Designing an antibody Fv against a Sphingobium MPN domain-containing protein

Target sequence: MPFQANCELGAVDLYDAQGLLIERITLIGDHHSLAIDLAHLVPRLLACPCRTVILHHSHPSGRAEPSEADIAATRAVAGLLRLFGMQLHDHVIVGAQARFSFRGEGLI

Starting Fv, numbered sequentially along each chain: VH: QVQLVESGGGLIQPGGSLRLSCAVSGFTVSYYDMTWVRQAPGKGLEWVSVILLFGETYYADSVVGRFTISRDNSKNTLYLQMNSLRAEDTAVYYCASDSPFPGSFFGLAYWGQGTLVTVSS VL: DIQMTQSPSTLSASVGDRVTITCRASQSISNYLAWYQQKPGKAPKLLIYDASSLQSGVPSRFSGSGSGTEFTLTISSLQPDDFATYYCQQYYSPDSLTFGQGTKVDIK

All structures and binding outcomes here are computed predictions, and none has been tested by experiment.

1. What is the expected affinity change for the light-chain p.Ser93Asn variant? Prediction: A large decrease. In the parent sequence, Ser93 of CDR-L3 rests against target Gln97 and hydrogen-bonds to its backbone. With asparagine, the Fv cannot be placed reliably on the target. The longer amide probably does not fit where the small hydroxyl does, and the mutation is dropped.

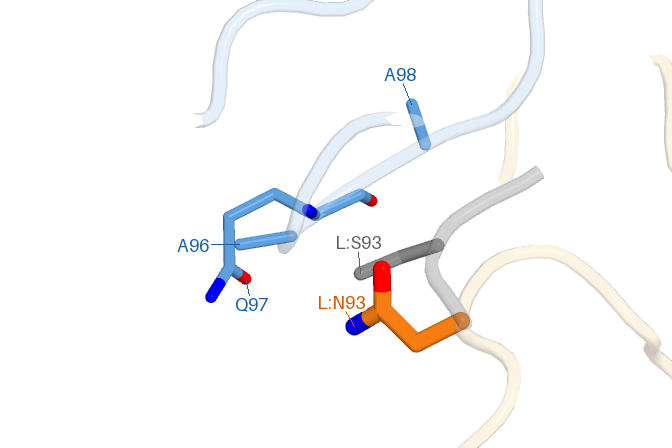
Light-chain p.Ser93Asn, with the old side chain in gray, the new one in orange and target Ala96, Gln97 and Ala98 in blue. Only one of the repeated predictions is pictured each time, with dashes for its possible hydrogen bonds; some don't hold up in repeat predictions, and the text doesn't count them.

2. In which direction does light-chain p.Asp95Leu push binding? Prediction: Downward. Asp95 of CDR-L3 lies against target Ala96, and their backbones share a hydrogen bond. Leucine loses that bond and leans on target Gln97, while heavy-chain Tyr58 and light-chain Pro94 also let go of Ala96. New hydrogen bonds elsewhere apparently do not make up for this, so Asp95 stays.

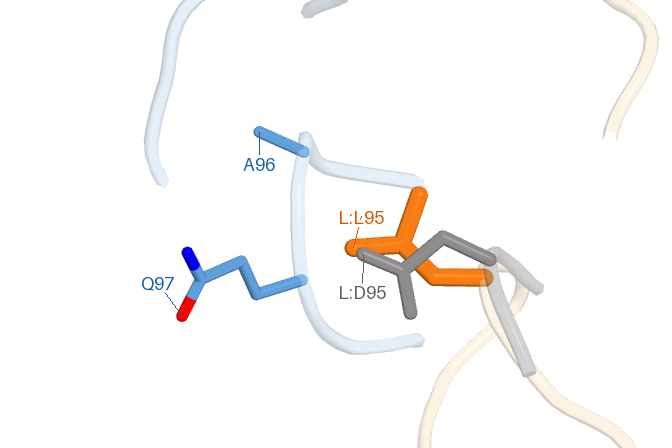
Light-chain p.Asp95Leu beside target Ala96 and Gln97.

3. Is the light-chain p.Tyr32Phe variant a weaker or stronger partner for the target? Prediction: Apparently neither. Removing this CDR-L1 hydroxyl costs hydrogen bonds to target Glu105 and the Ser101 backbone. The ring still covers target Arg99 and now meets Phe100, which, along with new heavy-chain contacts, may offset the loss. The parent sequence is kept.

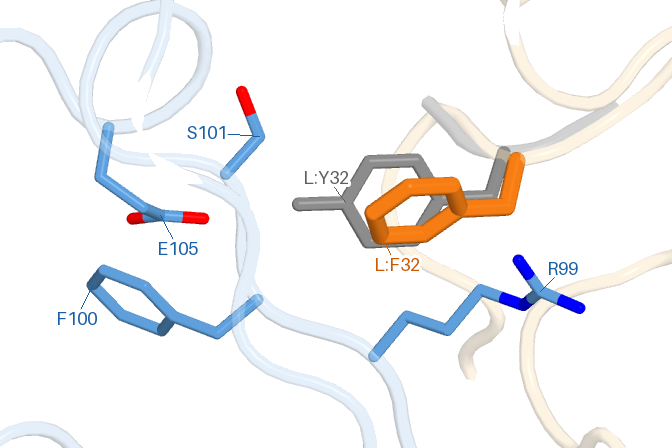
Light-chain p.Tyr32Phe with target Arg99, Phe100, Ser101 and Glu105.

4. How would light-chain p.Ser93Phe change the binder's engagement with the target? Prediction: It greatly weakens engagement. Phenylalanine cannot reproduce serine's hydrogen bond to the target Gln97 backbone, and no credible complex emerges. Together with step 1, this suggests that larger side chains fit poorly here, polar or not. Serine remains.

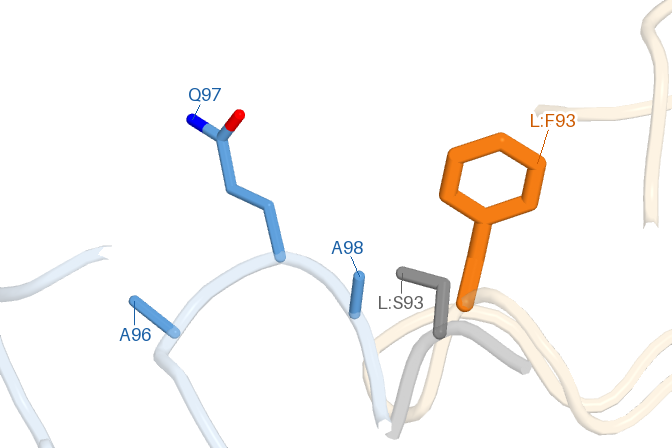
Light-chain p.Ser93Phe near target Ala96, Gln97 and Ala98.

5. What affinity change is expected from light-chain p.Asp95Asn? Prediction: An increase. Asparagine preserves the packing and backbone pairing with target Ala96 and adds a hydrogen bond to that residue's backbone. The likely reason is that its amide, similar in shape to aspartate's carboxylate, can donate to a carbonyl oxygen. The mutation joins the parent sequence.

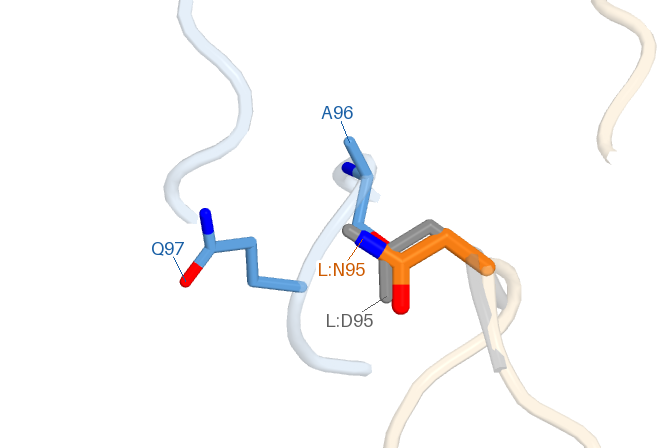
Light-chain p.Asp95Asn beside target Ala96 and Gln97.

6. Which way does heavy-chain p.Phe54Leu move binding? Prediction: Upward. Phe54 of CDR-H2 lies across target strand residues Leu9, Gly10, Ala11, His56 and Ser58. Leucine holds on to Leu9, Gly10 and His56 and picks up His57. Nearby, heavy-chain Leu53 replaces Tyr31 in packing against target Arg24, which gains a hydrogen bond to the heavy-chain Ser30 backbone. A smaller hydrophobic group may let these loops settle better. The mutation is carried forward.

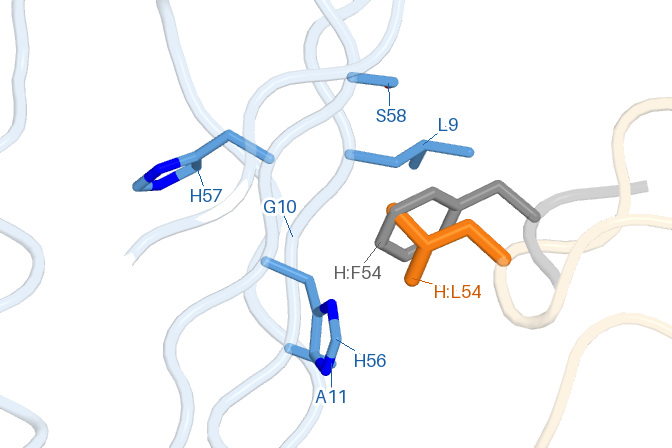
Heavy-chain p.Phe54Leu with target Leu9 to Ala11 and His56 to Ser58.

7. Does heavy-chain p.Ser30Tyr/p.Tyr31Gln/p.Glu56Leu with light-chain p.Ser93Leu make a weaker or stronger partner? Prediction: Much weaker, it appears. In the parent sequence, the Ser30 and Tyr31 backbones bond to target Arg24, Glu56 to target Ser58, and Ser93 to target Gln97. The variant has no dependable bound structure and is discarded. Earlier steps make the loss of Ser93 a suspect, but this step cannot separate the mutations.

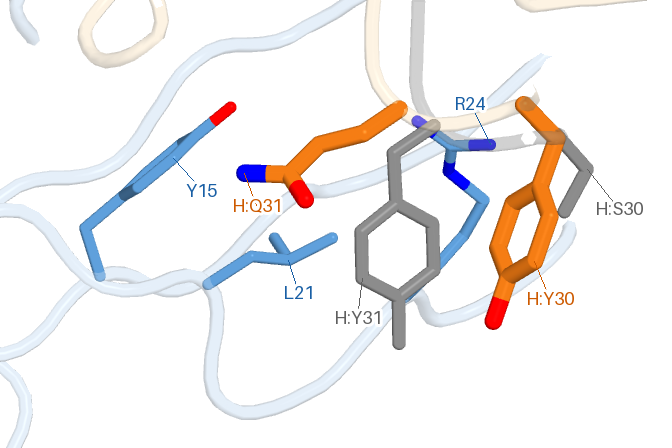
Heavy-chain p.Ser30Tyr/p.Tyr31Gln near target Tyr15, Leu21 and Arg24.

8. How would heavy-chain p.Tyr58Phe with light-chain p.Tyr91Phe/p.Tyr92Glu/p.Pro94His alter engagement? Prediction: It weakens engagement sharply. Phe58 still meets target Ala96, and His94 forms hydrogen bonds along the target backbone from Gly95 to Ala98. However, position 91 loses its backbone bond to target Arg99, position 92 leaves Ala98, and light-chain Asn95 loses its backbone pairing with Ala96. The original seating of CDR-L3 seems to matter more than the added bonds. None of these mutations is kept.

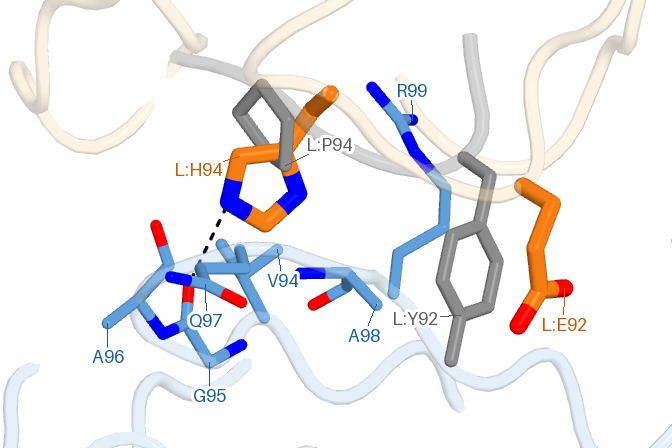
Light-chain p.Tyr92Glu/p.Pro94His along target Val94 to Arg99.

9. What is the expected affinity change for light-chain p.Tyr92Leu? Prediction: A large decrease. Tyr92 sits against target Ala98 and pairs its backbone with that of Arg99. The leucine variant yields no trustworthy complex, so there are no new contacts to explain the drop. The parent sequence is unchanged.

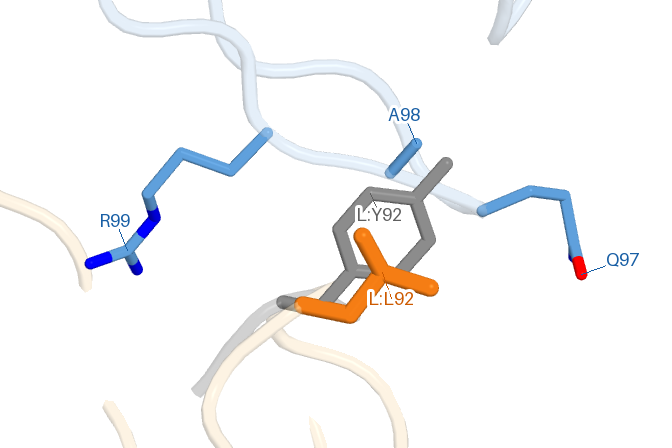
Light-chain p.Tyr92Leu near target Gln97, Ala98 and Arg99.

10. In which direction does heavy-chain p.Gly103Glu push binding? Prediction: Nowhere; it stays about level. Glycine and glutamate alike only graze target Ile54 and His89. This CDR-H3 position seems to have room for a charged side chain without offering it a partner. The mutation is not adopted in this step.

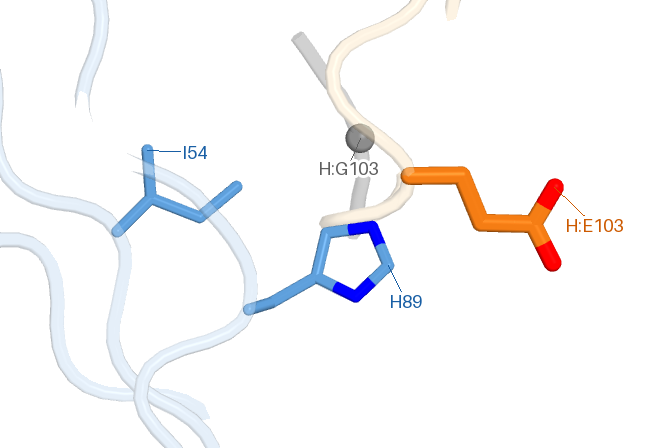
Heavy-chain p.Gly103Glu with target Ile54 and His89.

11. Is the light-chain p.Asp50Ser variant a weaker or stronger partner? Prediction: Apparently neither. Neither residue at this CDR-L2 position makes lasting contact with the target, which probably explains why removing the charge matters little. Asp50 is retained.

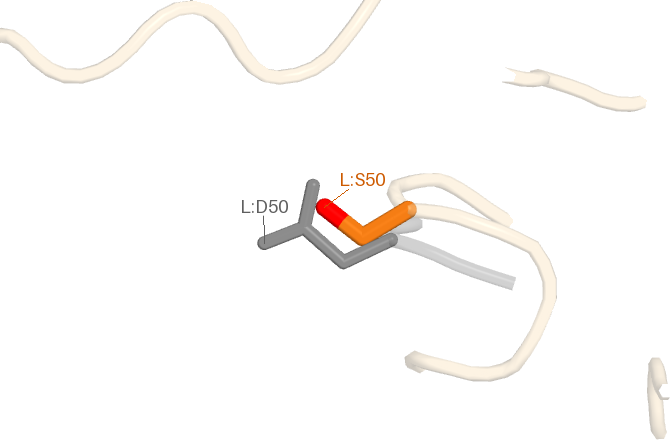
Light-chain p.Asp50Ser, with no target residue close enough to draw.

12. What would heavy-chain p.Leu54Ala/p.Pro102Asp with light-chain p.Ser30Asn/p.Tyr92Leu do to engagement? Prediction: It weakens engagement severely. The set trims Leu54, which covers target Leu9 and Gly10, puts a charge near target His89, and replaces the serine that bonds to target Glu105. It also repeats the mutation from step 9. No convincing binding mode is found, the blame cannot be assigned, and the set is dropped.

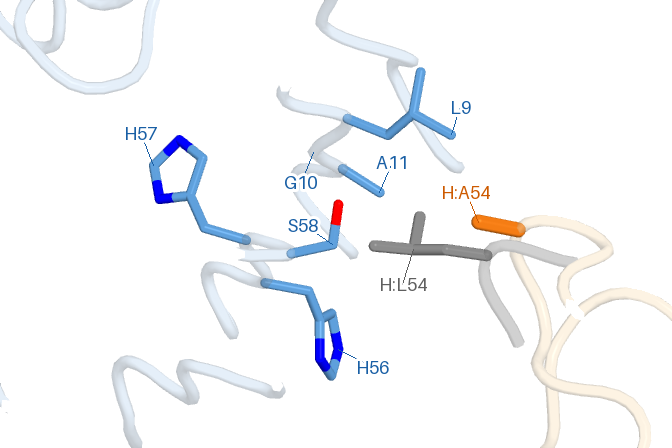
Heavy-chain p.Leu54Ala, laid onto the parent's pose, with target Leu9 to Ala11 and His56 to Ser58.

13. What affinity change is expected for heavy-chain p.Phe105Pro? Prediction: None to speak of. Phe105 of CDR-H3 leans on target Arg99, whereas proline makes no persistent contact. Heavy-chain Ser104 also loses its bond to target Asp90, while light-chain Pro94 reaches target Val94. The ring appears dispensable, but the parent sequence stands.

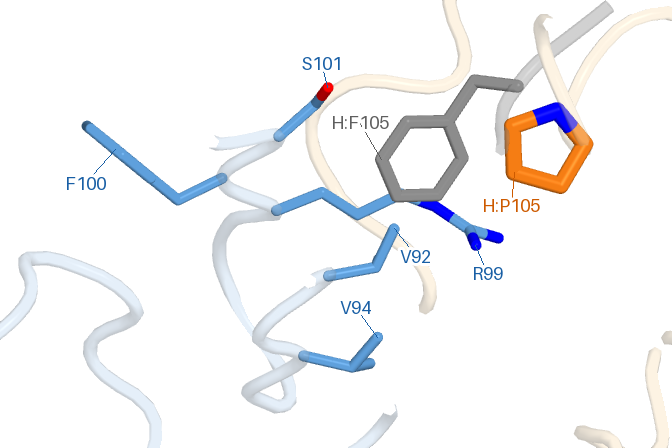
Heavy-chain p.Phe105Pro near target Val92, Val94 and Arg99 to Ser101.

14. Which way does light-chain p.Tyr32Trp shift binding? Prediction: It stays roughly put. Tryptophan keeps the packing against target Arg99 and Ser101 but gives up tyrosine's hydrogen bonds, and light-chain Ser30 releases target Glu105. As in step 3, an aromatic face against the arginine seems to be enough. Tyrosine stays.

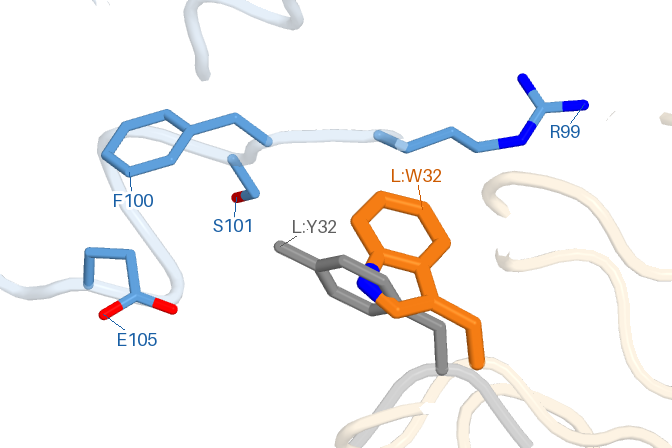
Light-chain p.Tyr32Trp with target Arg99, Phe100, Ser101 and Glu105.

15. Is the heavy-chain p.Leu52Tyr variant a weaker or stronger partner? Prediction: Far weaker, it appears. Leu52 of CDR-H2 only brushes target Val94 and Arg99, yet tyrosine leaves the Fv without a well-defined placement. The ring may crowd Arg99, the salt-bridge partner of heavy-chain Asp33, though the contacts do not establish this. The mutation is rejected.

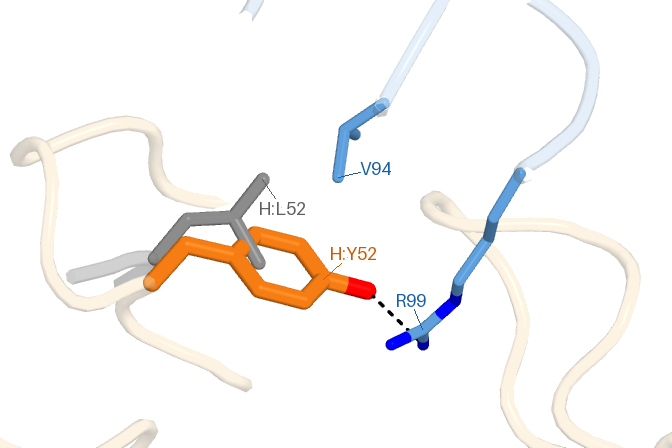
Heavy-chain p.Leu52Tyr beside target Val94 and Arg99.

16. How would light-chain p.Pro94Leu change engagement? Prediction: It greatly weakens engagement. Pro94 nestles against target Gly95, Ala98 and Arg99, and with leucine no reliable complex is modelled. Proline's compact, rigid ring plausibly shapes CDR-L3 for the hydrogen bonds on either side. It remains in the parent sequence.

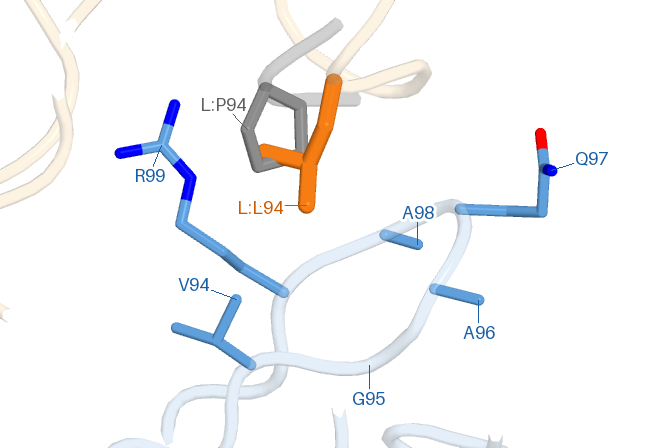
Light-chain p.Pro94Leu along target Val94 to Arg99.

17. What is the expected affinity change for heavy-chain p.Tyr32Ser/p.Gly103Glu/p.Phe105Arg with light-chain p.Tyr92Leu? Prediction: An increase. Ser32 gives up glancing contacts with target Tyr15 and Leu21, Glu103 skims target His89, and position 105 moves from target Arg99 to Ile54. Leu92 keeps tyrosine's contacts with target Ala98 and Arg99. Heavy-chain Glu56, Pro102 and Phe106 gain packing against target Pro60, Thr52 and Ser101, respectively, although some contacts with Arg24 and Asp90 disappear. Repacking of CDR-H3 may underlie the gain, but no single mutation can be credited. Given step 9, tolerance of Leu92 seems to depend on the accompanying mutations. The whole set is adopted.

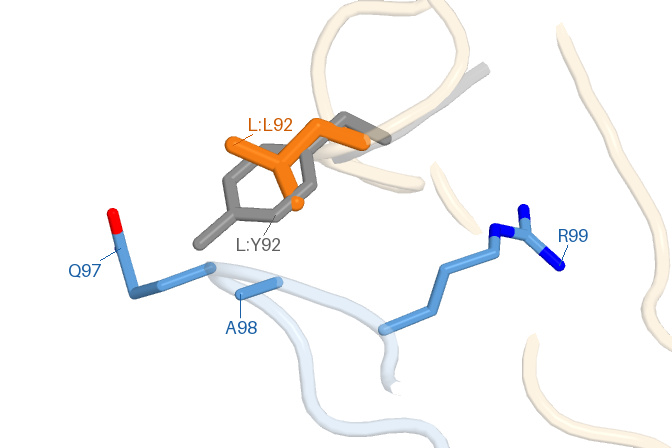
Light-chain p.Tyr92Leu with target Gln97, Ala98 and Arg99.

The best design comes from step 17 and carries heavy-chain p.Tyr32Ser/p.Phe54Leu/p.Gly103Glu/p.Phe105Arg and light-chain p.Tyr92Leu/p.Asp95Asn. Its interface is modelled with confidence, and it is predicted to bind far better than the starting Fv.

Final sequence: VH: QVQLVESGGGLIQPGGSLRLSCAVSGFTVSYSDMTWVRQAPGKGLEWVSVILLLGETYYADSVVGRFTISRDNSKNTLYLQMNSLRAEDTAVYYCASDSPFPESRFGLAYWGQGTLVTVSS VL: DIQMTQSPSTLSASVGDRVTITCRASQSISNYLAWYQQKPGKAPKLLIYDASSLQSGVPSRFSGSGSGTEFTLTISSLQPDDFATYYCQQYLSPNSLTFGQGTKVDIK

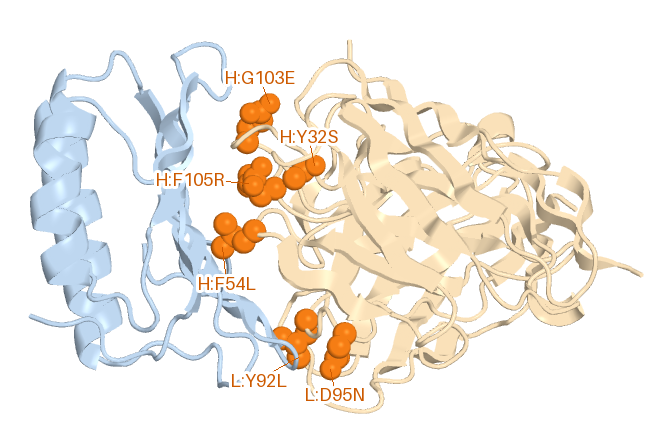
The final complex, with the target in pale blue, the binder in pale orange and side chains that differ from the start as orange spheres.

What does this target want from a binder? The predictions favor a CDR-L3 that follows the target from Gly95 to Arg99, largely through hydrogen bonds involving backbone atoms. On the light chain, that means a small serine at 93, proline at 94 and a hydrogen-donating asparagine at 95. Target Arg99 is also met by the acidic heavy-chain Asp33, which is never varied, and by an aromatic ring at light-chain 32, where tyrosine, phenylalanine and tryptophan serve about equally.

On the heavy chain, the predictions favor leucine over phenylalanine at 54, against target Leu9 and Gly10, and leave room for variation at 103 and 105. They disfavor larger residues at light-chain 93, leucine at light-chain 94 or 95, and tyrosine at heavy-chain 52. Leucine at light-chain 92 is best avoided on its own, since it fares well only alongside the heavy-chain mutations of step 17.